The target is a bacterial endonuclease: MKEFIEKSNQAAAAYLNRRGYEIVEQPWEDDIDSPVSIVAQDEDALVFVSVAARRNSDSFPPEHVNQEELEGFAISWLKDNRDHADCAIRFDRIGLLLISPDRALIRHHVNAWGSCV

The starting antibody Fv, numbered sequentially along its heavy (H:) and light (L:) chains: VH: QVQLVESGGGVVRPGRSLRLSCAASGFTISKSGTNWVRQAPGKGLEWVAYINTDGKDKYYRDSVKGRFTISRDDSKNTLYLQMNSLRTEDTAVYYCARFSPFAISENHEYFAMNVWGLGTTVTVSS VL: DIVMTQSPLSLSVTPGEPASISCRSSQSLLVANEYNLLDWYLQKPGHSPQLLIYTASNRLSGVPDRFSGSGSGTEYTLKISRVEAEDVGVYYCMQSLQYPLTFGQGTKLEIK

Here is the predicted structure of the unmutated complex.
């Protein structure tokens, strides 16, 4: 359901803010199927964050990412946002396991190229 | 500096209403899920109600469902519990409590009720 | 509803001696094969409840290391290695897995 995905992306953004990231853009707001949900700044790095969530489950969502799709997004985004073209680039993954709408176990994978847990 | 303060308790007869308030300071009430928890005299803790950060999801224990309404006024940074059709078994000290995020490992987070108010007493008697 | 059962309901301990409080849930509180969604609270006489331990075994900052939590699934234990006078109060376990959130009956700890 679209509401579930929206709340999950909002929770991920709140988590990033608590960790000191600056939210630059939330592409999910314009396209719920965007491969990157959140673009954020972590000190010197521009971070493209993919988000996945599960509810009513004993396990976190799968952690694999499509590198080609994420890289394509980043290239396109940087063409439209040239003031960030010289930043170091990073791709992160956030997995959520929801207990309730605003209560989740959160798993954040920094630099999540094809990584396992 | 982070604080919750309850008010609005009192002595009322069965069938009447009260509204409890819980004023937050040192943090923004809408950034955390918040709860009401009560404790009858000489008894244990009992969860009553919950409201989430955007105010759209509200949960109640069965014994108060339909009689109590949890709500929030973000401009006043205040949580409320509207208690209608009060019964003698609703007699208790009422606490508000906020979920706070905690690390459970390097990259995992969990929410637990860490910030509690001082409580306000509701007595329902003839 | 998940029923939480504590034992003992009352405990009288000589200062410096250990104490152990058990909590059992009517269903497993384990999530992701790793985290047990059980929290421990202390309510000192005349005070609001205070969080001691979250997720069965994680001590809140500022809680003395003589407090430890353990357990998994449906059985959990809070241990105090050497009881001090300041530890007096009522201890509650609470499951955080599903609504309604539910507490154990409480265990009153007293000093002999």
């Amino acid at each position: 359901m679209k509401e579930f995905i929206e709340k999950s992306n909002q929770a991920a953004a709140a988590y990033l803010n608590r960790r000191g990231y600056e939210i630059v853009e939330q592409p999910w707001e314009d396209d719920i199927d965007s491969p990157v949900s959140i673009v954020a700044q972590d000190e010197d790095a521009l971070v493209f964050v993919s988000v996945a969530a599960r509810r009513n489950s004993d396990s976190f969502p799968p952690e694999h990412v499509n590198q080609e799709e994420l890289e394509g997004f980043a290239i396109s985004w940087l063409k439209d946002n040239r003031d960030h073209a010289d930043c170091a680039i990073r791709f992160d993954r956030i997995g959520l396991l929801l207990i309730s709408p605003d209560r989740a176990l959160i798993r954040h994978h920094v630099n999540a190229w094809g990584s396992c847990v | 500096q982070v604080q919750l303060v309850e008010s609005g308790g009192g002595v009322v007869r069965p069938g009447r209403s009260l509204r409890l308030s819980c004023a937050a300071s040192g943090f923004t009430i809408s950034k955390s899920g918040t709860n009401w928890v009560r404790q009858a005299p000489g008894k244990g803790l009992e969860w009553v109600a919950y409201i989430n950060t955007d105010g759209k999801d509200k949960y109640y224990r069965d014994s108060v469902k339909g009689r109590f309404t949890i709500s929030r006024d973000d401009s006043k940074n205040t949580l409320y519990l509207q208690m209608n059709s009060l019964r003698t078994e609703d007699t208790a000290v009422y606490y508000c409590a906020r979920f706070s995020p905690f690390a459970i490992s390097e990259n995992h987070e969990y929410f637990a009720m860490n910030v509690w108010g001082l409580g306000t007493t509701v007595t329902v008697s003839s | 509803d998940i029923v939480m059962t504590q034992s003992p309901l009352s405990l009288s301990v000589t200062p410096g001696e250990p104490a152990s409080i058990s909590c059992r849930s009517s269903q497993s509180l384990l999530v992701a094969n790793e985290y047990n969604l059980l929290d421990w609270y202390l309510q000192k006489p005349g005070h609001s409840p205070q969080l001691l331990i979250y997720t069965a075994s994680n001590r809140l900052s500022g809680v003395p290391d003589r407090f430890s939590g353990s357990g998994s699934g449906t059985e959990y234990t809070l241990k105090i290695s050497r009881v001090e006078a300041e530890d007096v109060g009522v201890y509650y376990c609470m499951q955080s897995l599903q609504y309604p959130l539910t507490f154990g009956q409480g265990t009153k700890l007293e000093i002999k």

Every structure and binding outcome here is a computational prediction, and none comes from an experiment.

## A pair of glycines

What happens with the swaps H:p.His108Gly and L:p.Ala32Gly? H:His108 hydrogen-bonds to the target's Arg107 (target residues carry no prefix), while L:Ala32 rests on Phe60 and pairs its backbone with that of Asp58.

Computed binding is about the same, so the starting design remains the current lead. H:Gly108 only grazes Ile106, and L:Gly32 keeps just the backbone bond. A new contact between L:Leu37 and Leu105 may offset the losses.

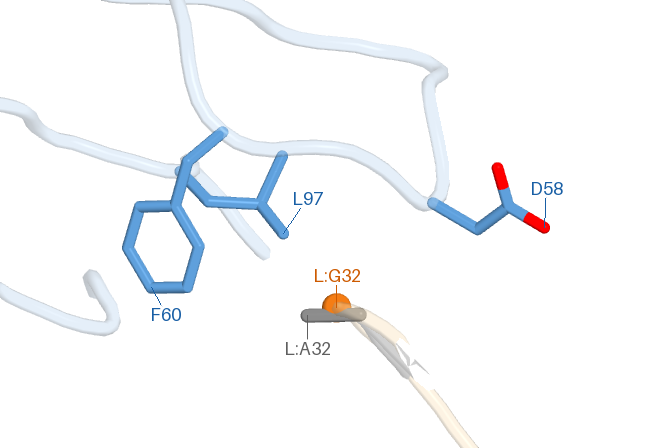
L:p.Ala32Gly near Asp58, Phe60 and Leu97, with the old side chain in gray, the new in orange and target residues in blue. The close-ups each come from a single predicted structure, whose polar contacts are dashed; a bond that most other predictions lack is treated as absent in the text.

## Serine in CDR-H2

Does H:p.Asn52Ser matter, given that the asparagine lies against Asp102?

The prediction hardly moves, and the swap is left out. Serine touches Asp102 too, so either small polar residue seems to serve.

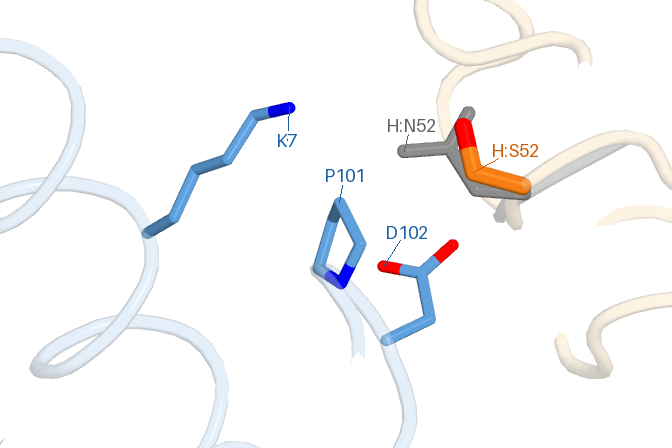
H:p.Asn52Ser beside Lys7, Pro101 and Asp102.

## Facing two arginines

What do H:p.Phe99Tyr and H:p.His108Glu do together? The phenylalanine leans on Arg103, and the histidine hydrogen-bonds to Arg107.

Computed binding goes up sharply, making this variant the current lead. H:Tyr99 stays on Arg103, and H:Glu108 forms a salt bridge with Arg107. L:Tyr35 also engages Arg107 and the H:Phe111 backbone bonds to Arg103, though H:Asn52 leaves Asp102. Pairing opposite charges plausibly helps, but this variant cannot divide the credit between the swaps.

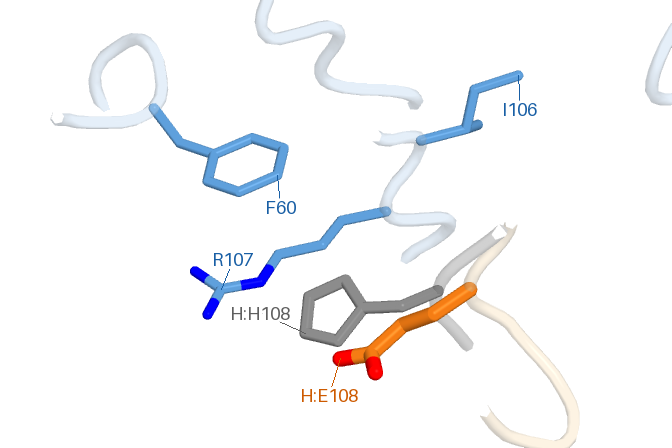
H:p.His108Glu with Phe60, Ile106 and Arg107.

## Around Pro101 and Ile99

How does the design take H:p.Asp57Leu with L:p.Leu37Tyr? The aspartate sits against Pro101, and the light-chain leucine against Ile99.

The pair is expected to hurt and is dropped. Both new residues keep those partners, but the H:Phe111 backbone loses its bond to Arg103. The bulkier tyrosine may disturb nearby packing, or the lost negative charge may matter.

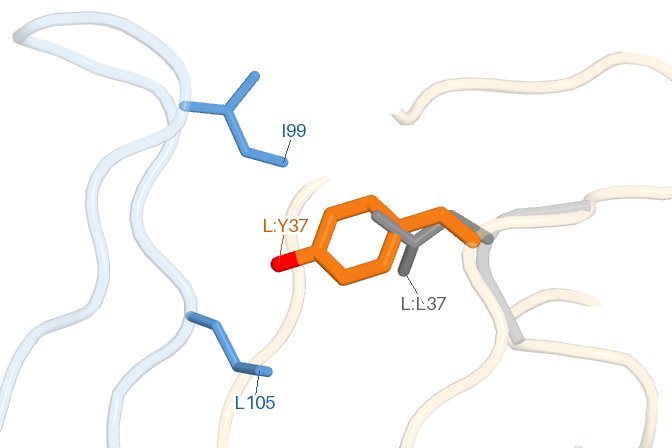
L:p.Leu37Tyr next to Ile99 and Leu105.

## Serine with isoleucine

What if H:p.Asn52Ser comes with L:p.Leu37Ile? In the current lead, H:Asn52 touches Pro101 and L:Leu37 touches Ile99.

This variant comes out ahead in the prediction, and both swaps are carried forward. The serine just brushes Asp102, the isoleucine settles on Leu105, and L:Val31 loses contact with Asp58. Since serine alone is neutral in the starting design, a better hydrophobic fit for isoleucine is a reasonable guess, though that swap is never tested alone.

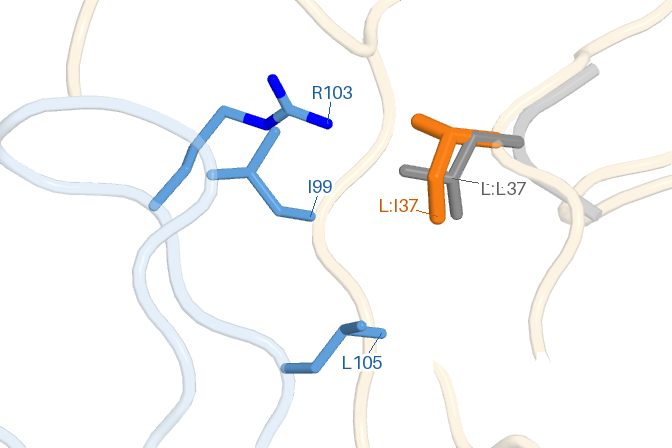
L:p.Leu37Ile among Ile99, Arg103 and Leu105.

## From ring to amide

Is the interface sensitive to H:p.Phe111Asn? The phenylalanine lies against Arg103 and bonds to it through its own backbone.

Predicted binding holds level, and the current lead stands. Asparagine gives up the packing but retains the backbone bond, suggesting that the ring adds little.

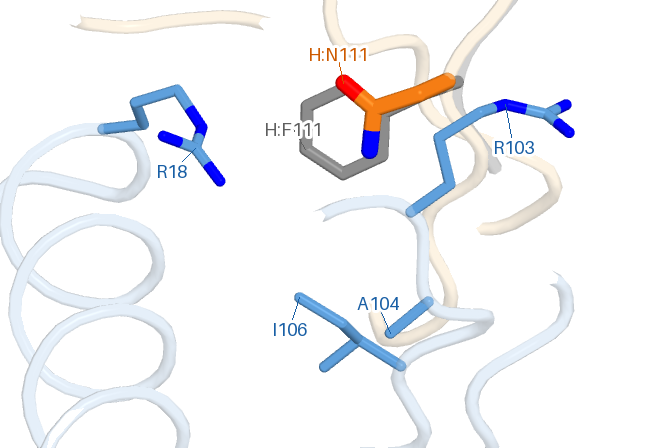
H:p.Phe111Asn with Arg18, Arg103, Ala104 and Ile106.

## Positive charges in CDR-L1

How do L:p.Val31Lys and L:p.Ala32Arg fare? The valine contacts Leu105, while the alanine touches Phe60 and shares a backbone bond with Asp58.

Computed binding goes down steeply, and neither swap is kept. Lysine reaches Leu97, Leu105 and the Ser57 backbone. Arginine spreads over Asp58, Ser59 and Phe60, but loses the backbone bond and sits close to Arg107, against which L:Tyr35 no longer packs. Charge repulsion and the missing bond are likely contributors.

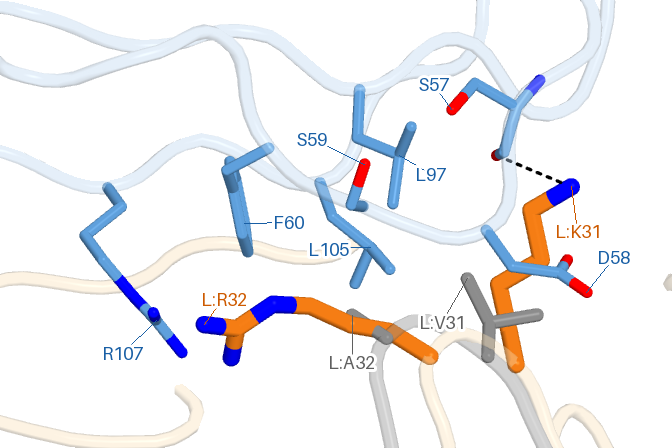
L:p.Val31Lys and L:p.Ala32Arg amid Ser57, Asp58, Phe60, Leu105 and Arg107.

## Asparagine and arginine

What about L:p.Val31Arg alongside the reversal H:p.Ser52Asn? The valine rests on Leu105, and the serine only skims Asp102.

The variant comes out behind in the prediction and is set aside. Yet asparagine hydrogen-bonds to Asp102, and arginine gains a salt bridge to Asp58 plus bonds to the Ser57 and Leu98 backbones. These may not repay the loss of the Leu105 contact and of the backbone-to-backbone pairing between L:Ala32 and Asp58, which now bond differently.

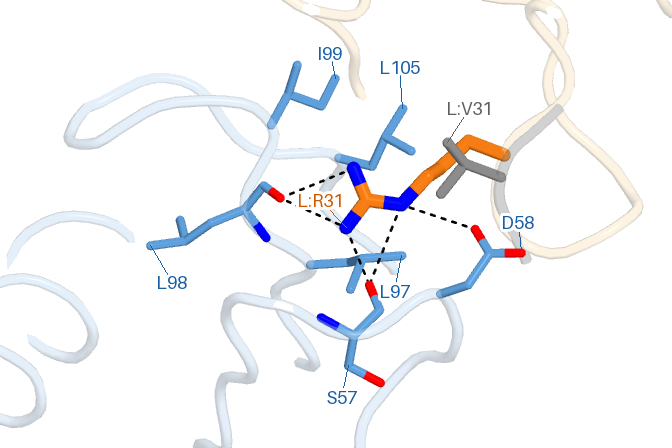
L:p.Val31Arg with Ser57, Asp58, Leu97, Leu98 and Leu105.

## A longer acid and a plainer ring

Do H:p.Asp57Glu and L:p.Tyr35Phe change anything? The aspartate touches Pro101. The tyrosine nestles among Phe60, Leu105 and Arg107, hydrogen-bonding to the arginine.

Computed binding is essentially unchanged, so the current lead stays. Both replacements preserve the packing, and only the hydroxyl's bond disappears. The ring seems the more useful part of L:Tyr35.

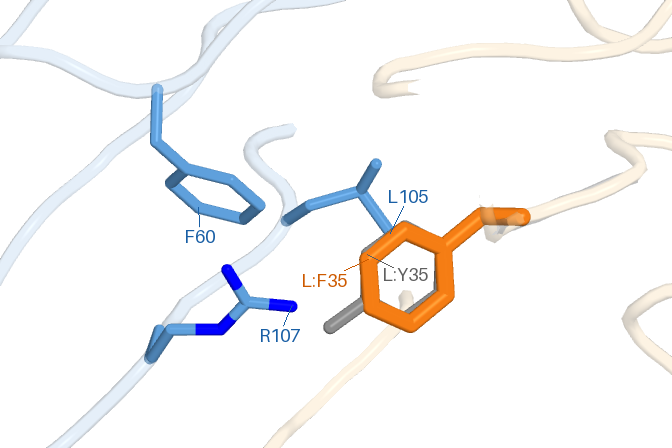
L:p.Tyr35Phe against Phe60, Leu105 and Arg107.

## Both CDR3 loops

What follows from H:p.Glu106Ala with L:p.Tyr99Trp? The glutamate's backbone bonds to Arg19, and the tyrosine lies on Ser100.

Together they are expected to hurt, and both are discarded. The same contacts persist, so they do not explain the drop. Removing an acid near Arg19 or accommodating a larger ring could be responsible.

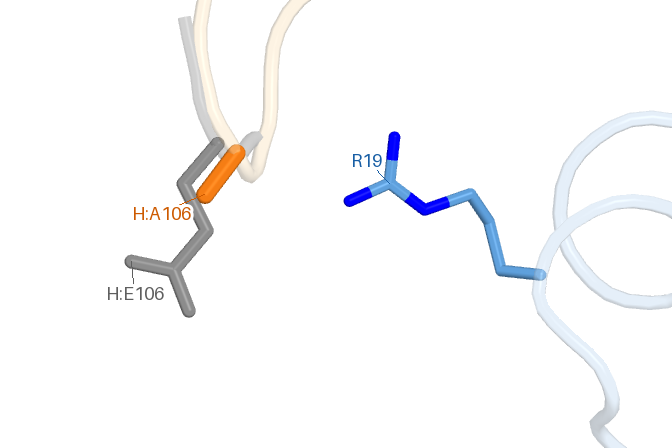
H:p.Glu106Ala beside Arg19.

## The lysine opposite Glu3

What is the effect of H:p.Lys56Ala, where the lysine forms a salt bridge with Glu3?

The prediction is a near tie, and lysine stays. Alanine makes no lasting contact with the target. Perhaps the bridge is worth little more than the interactions its charges would otherwise have with water.

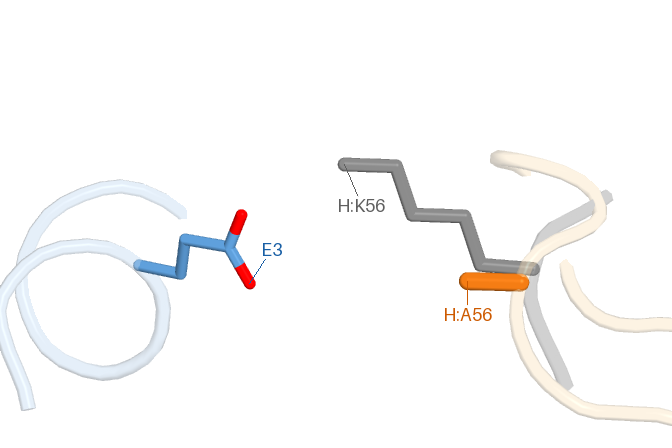
H:p.Lys56Ala opposite Glu3.

## Glutamate by itself

How does H:p.Asp57Glu behave alone, replacing the aspartate beside Pro101?

Computed binding stays about level, and the swap is not adopted. Glutamate touches Pro101 as well, so the acid's length appears unimportant. This also suggests that L:p.Tyr35Phe, its earlier companion, is roughly neutral.

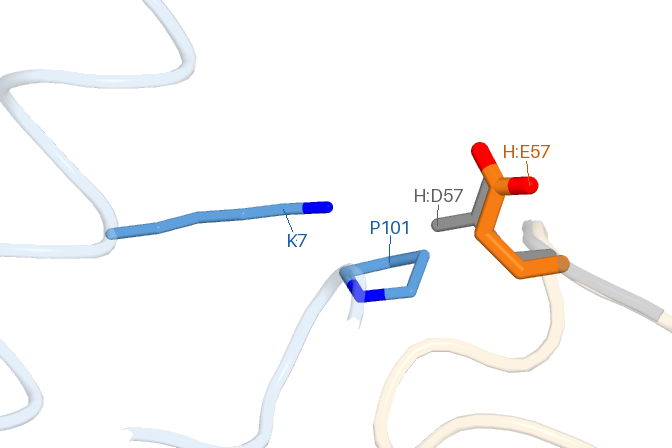
H:p.Asp57Glu near Lys7 and Pro101.

## One tyrosine out, another in

Where do H:p.Tyr99Phe and L:p.Val31Tyr take the design? H:Tyr99 leans on Arg103, and L:Val31 on Leu105.

Computed binding goes down, leaving the current lead in place. Phenylalanine still meets Arg103, and the new tyrosine covers Leu97, Leu98, Ile99 and Leu105. However, L:Ala32 loses both Asp58 and Phe60, and H:Glu109 stops packing against Ile106. The large ring may displace its loop, though the missing heavy-chain hydroxyl could also count.

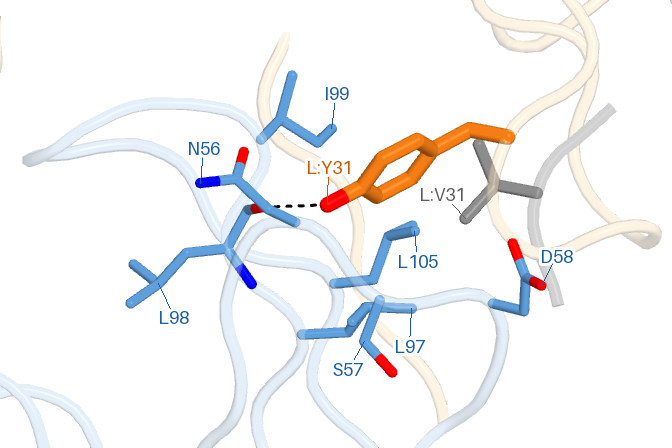
L:p.Val31Tyr with Asp58, Leu97, Leu98, Ile99 and Leu105.

## The tyrosines over Leu105

What comes of combining H:p.Tyr110Lys and L:p.Tyr35Phe? H:Tyr110 covers Ile99 and Leu105, while L:Tyr35 contacts Phe60, Leu105 and Arg107.

The variant falls far behind in the prediction and is dropped. Lysine scarcely reaches Leu105, L:Phe35 loses Arg107, and the antibody shifts on the target. New contacts form, including a salt bridge from H:Glu108 to Arg18, but backbone bonds to the target's Arg19 and His108 vanish. Because L:p.Tyr35Phe looks harmless in its other pairing, the likelier cause is a charge replacing a ring on a hydrophobic patch.

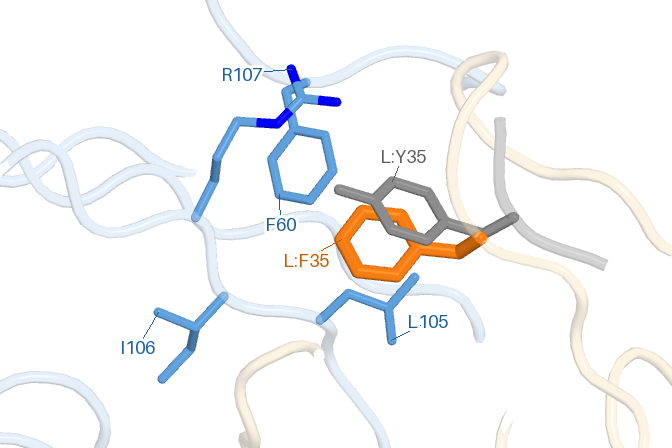
L:p.Tyr35Phe with Phe60, Leu105, Ile106 and Arg107.

## A hydroxyl in CDR-H3

And what of H:p.Tyr110Phe, which removes only the hydroxyl from the ring over Ile99 and Leu105?

It is expected to help, and this variant becomes the current lead. Phenylalanine keeps both partners and adds Arg103 and Ala104. H:Tyr50 gains a bond to the Pro101 backbone and L:Val31 reaches Ile99, although H:Phe111 loses its Arg103 bond and H:Glu109 its packing on Ile106. A wholly nonpolar ring probably sits more comfortably on this patch.

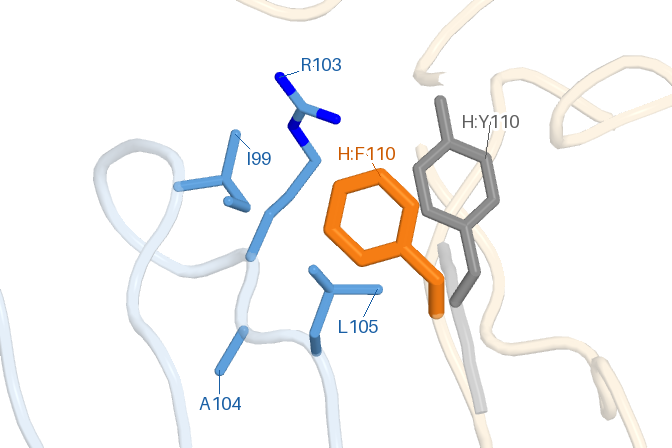
H:p.Tyr110Phe over Ile99, Arg103, Ala104 and Leu105.

## Smaller side chains

How do H:p.Tyr99Leu and L:p.Val31Ala compare with the current lead? The tyrosine lies along Arg103, and the valine touches Ile99 and Leu105.

Computed binding drops a long way, so neither is kept. Leucine still contacts Arg103, but alanine hardly reaches the valine's partners, and L:Ala32 loses its backbone bond to Asp58. An underfilled hydrophobic patch and the loss of an aromatic ring beside arginine could both contribute.

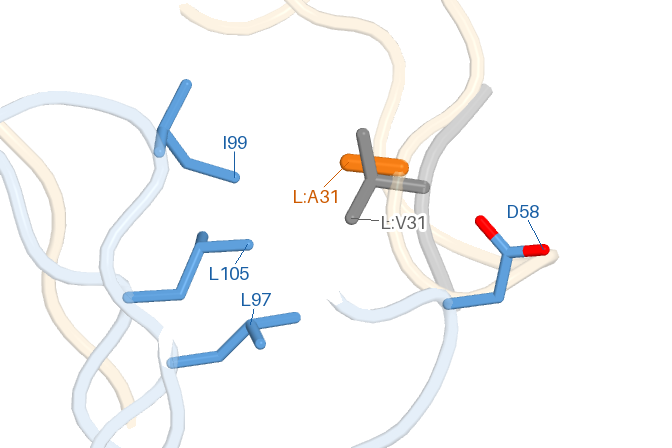
L:p.Val31Ala near Asp58, Leu97, Ile99 and Leu105.

## What this target wants

The best design overall carries H:p.Asn52Ser, H:p.Phe99Tyr, H:p.His108Glu, H:p.Tyr110Phe and L:p.Leu37Ile. It comes out far ahead of the start in predicted binding, and its interface is modelled with confidence.

Its sequence is: VH: QVQLVESGGGVVRPGRSLRLSCAASGFTISKSGTNWVRQAPGKGLEWVAYISTDGKDKYYRDSVKGRFTISRDDSKNTLYLQMNSLRTEDTAVYYCARYSPFAISENEEFFAMNVWGLGTTVTVSS VL: DIVMTQSPLSLSVTPGEPASISCRSSQSLLVANEYNILDWYLQKPGHSPQLLIYTASNRLSGVPDRFSGSGSGTEYTLKISRVEAEDVGVYYCMQSLQYPLTFGQGTKLEIK

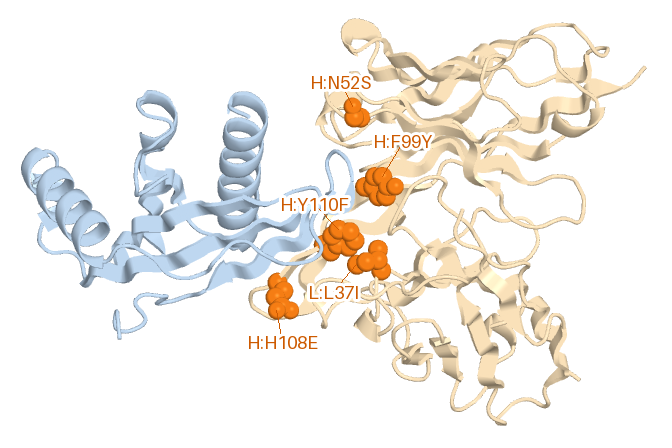
The final complex, with the target in pale blue, the antibody in pale orange and side chains that differ from the start as orange spheres.

The predictions favor well-fitted nonpolar side chains over the target's strand residues Ile99 and Leu105. The clearest case is H:Phe110, which beats tyrosine in a single swap. Paired swaps point to L:Ile37 and L:Val31 too: every variant replacing that valine, whether with something smaller, larger or charged, falls behind.

Around the target's arginines, they favor aromatic rings and acids: H:Tyr99 on Arg103, L:Tyr35 and L:Glu34 at Arg107, and H:Glu109 at Arg18. H:Glu108 arrives with H:Tyr99 in the largest predicted gain, although in the final model it makes a backbone bond to Arg19 instead of bridging to Arg107.

Backbone bonds also carry the modelled interface, joining H:Asn107 to the target's His108, H:Glu109 to Ile106, H:Thr53 to Asp102 and L:Ala32 to Asp58. By contrast, H:Lys56, H:Phe111 and the length of the acid at H:Asp57 appear negotiable.

The predictions argue against positive charge near Arg107 or on the hydrophobic patch, and against side chains that win new contacts at the expense of backbone pairing.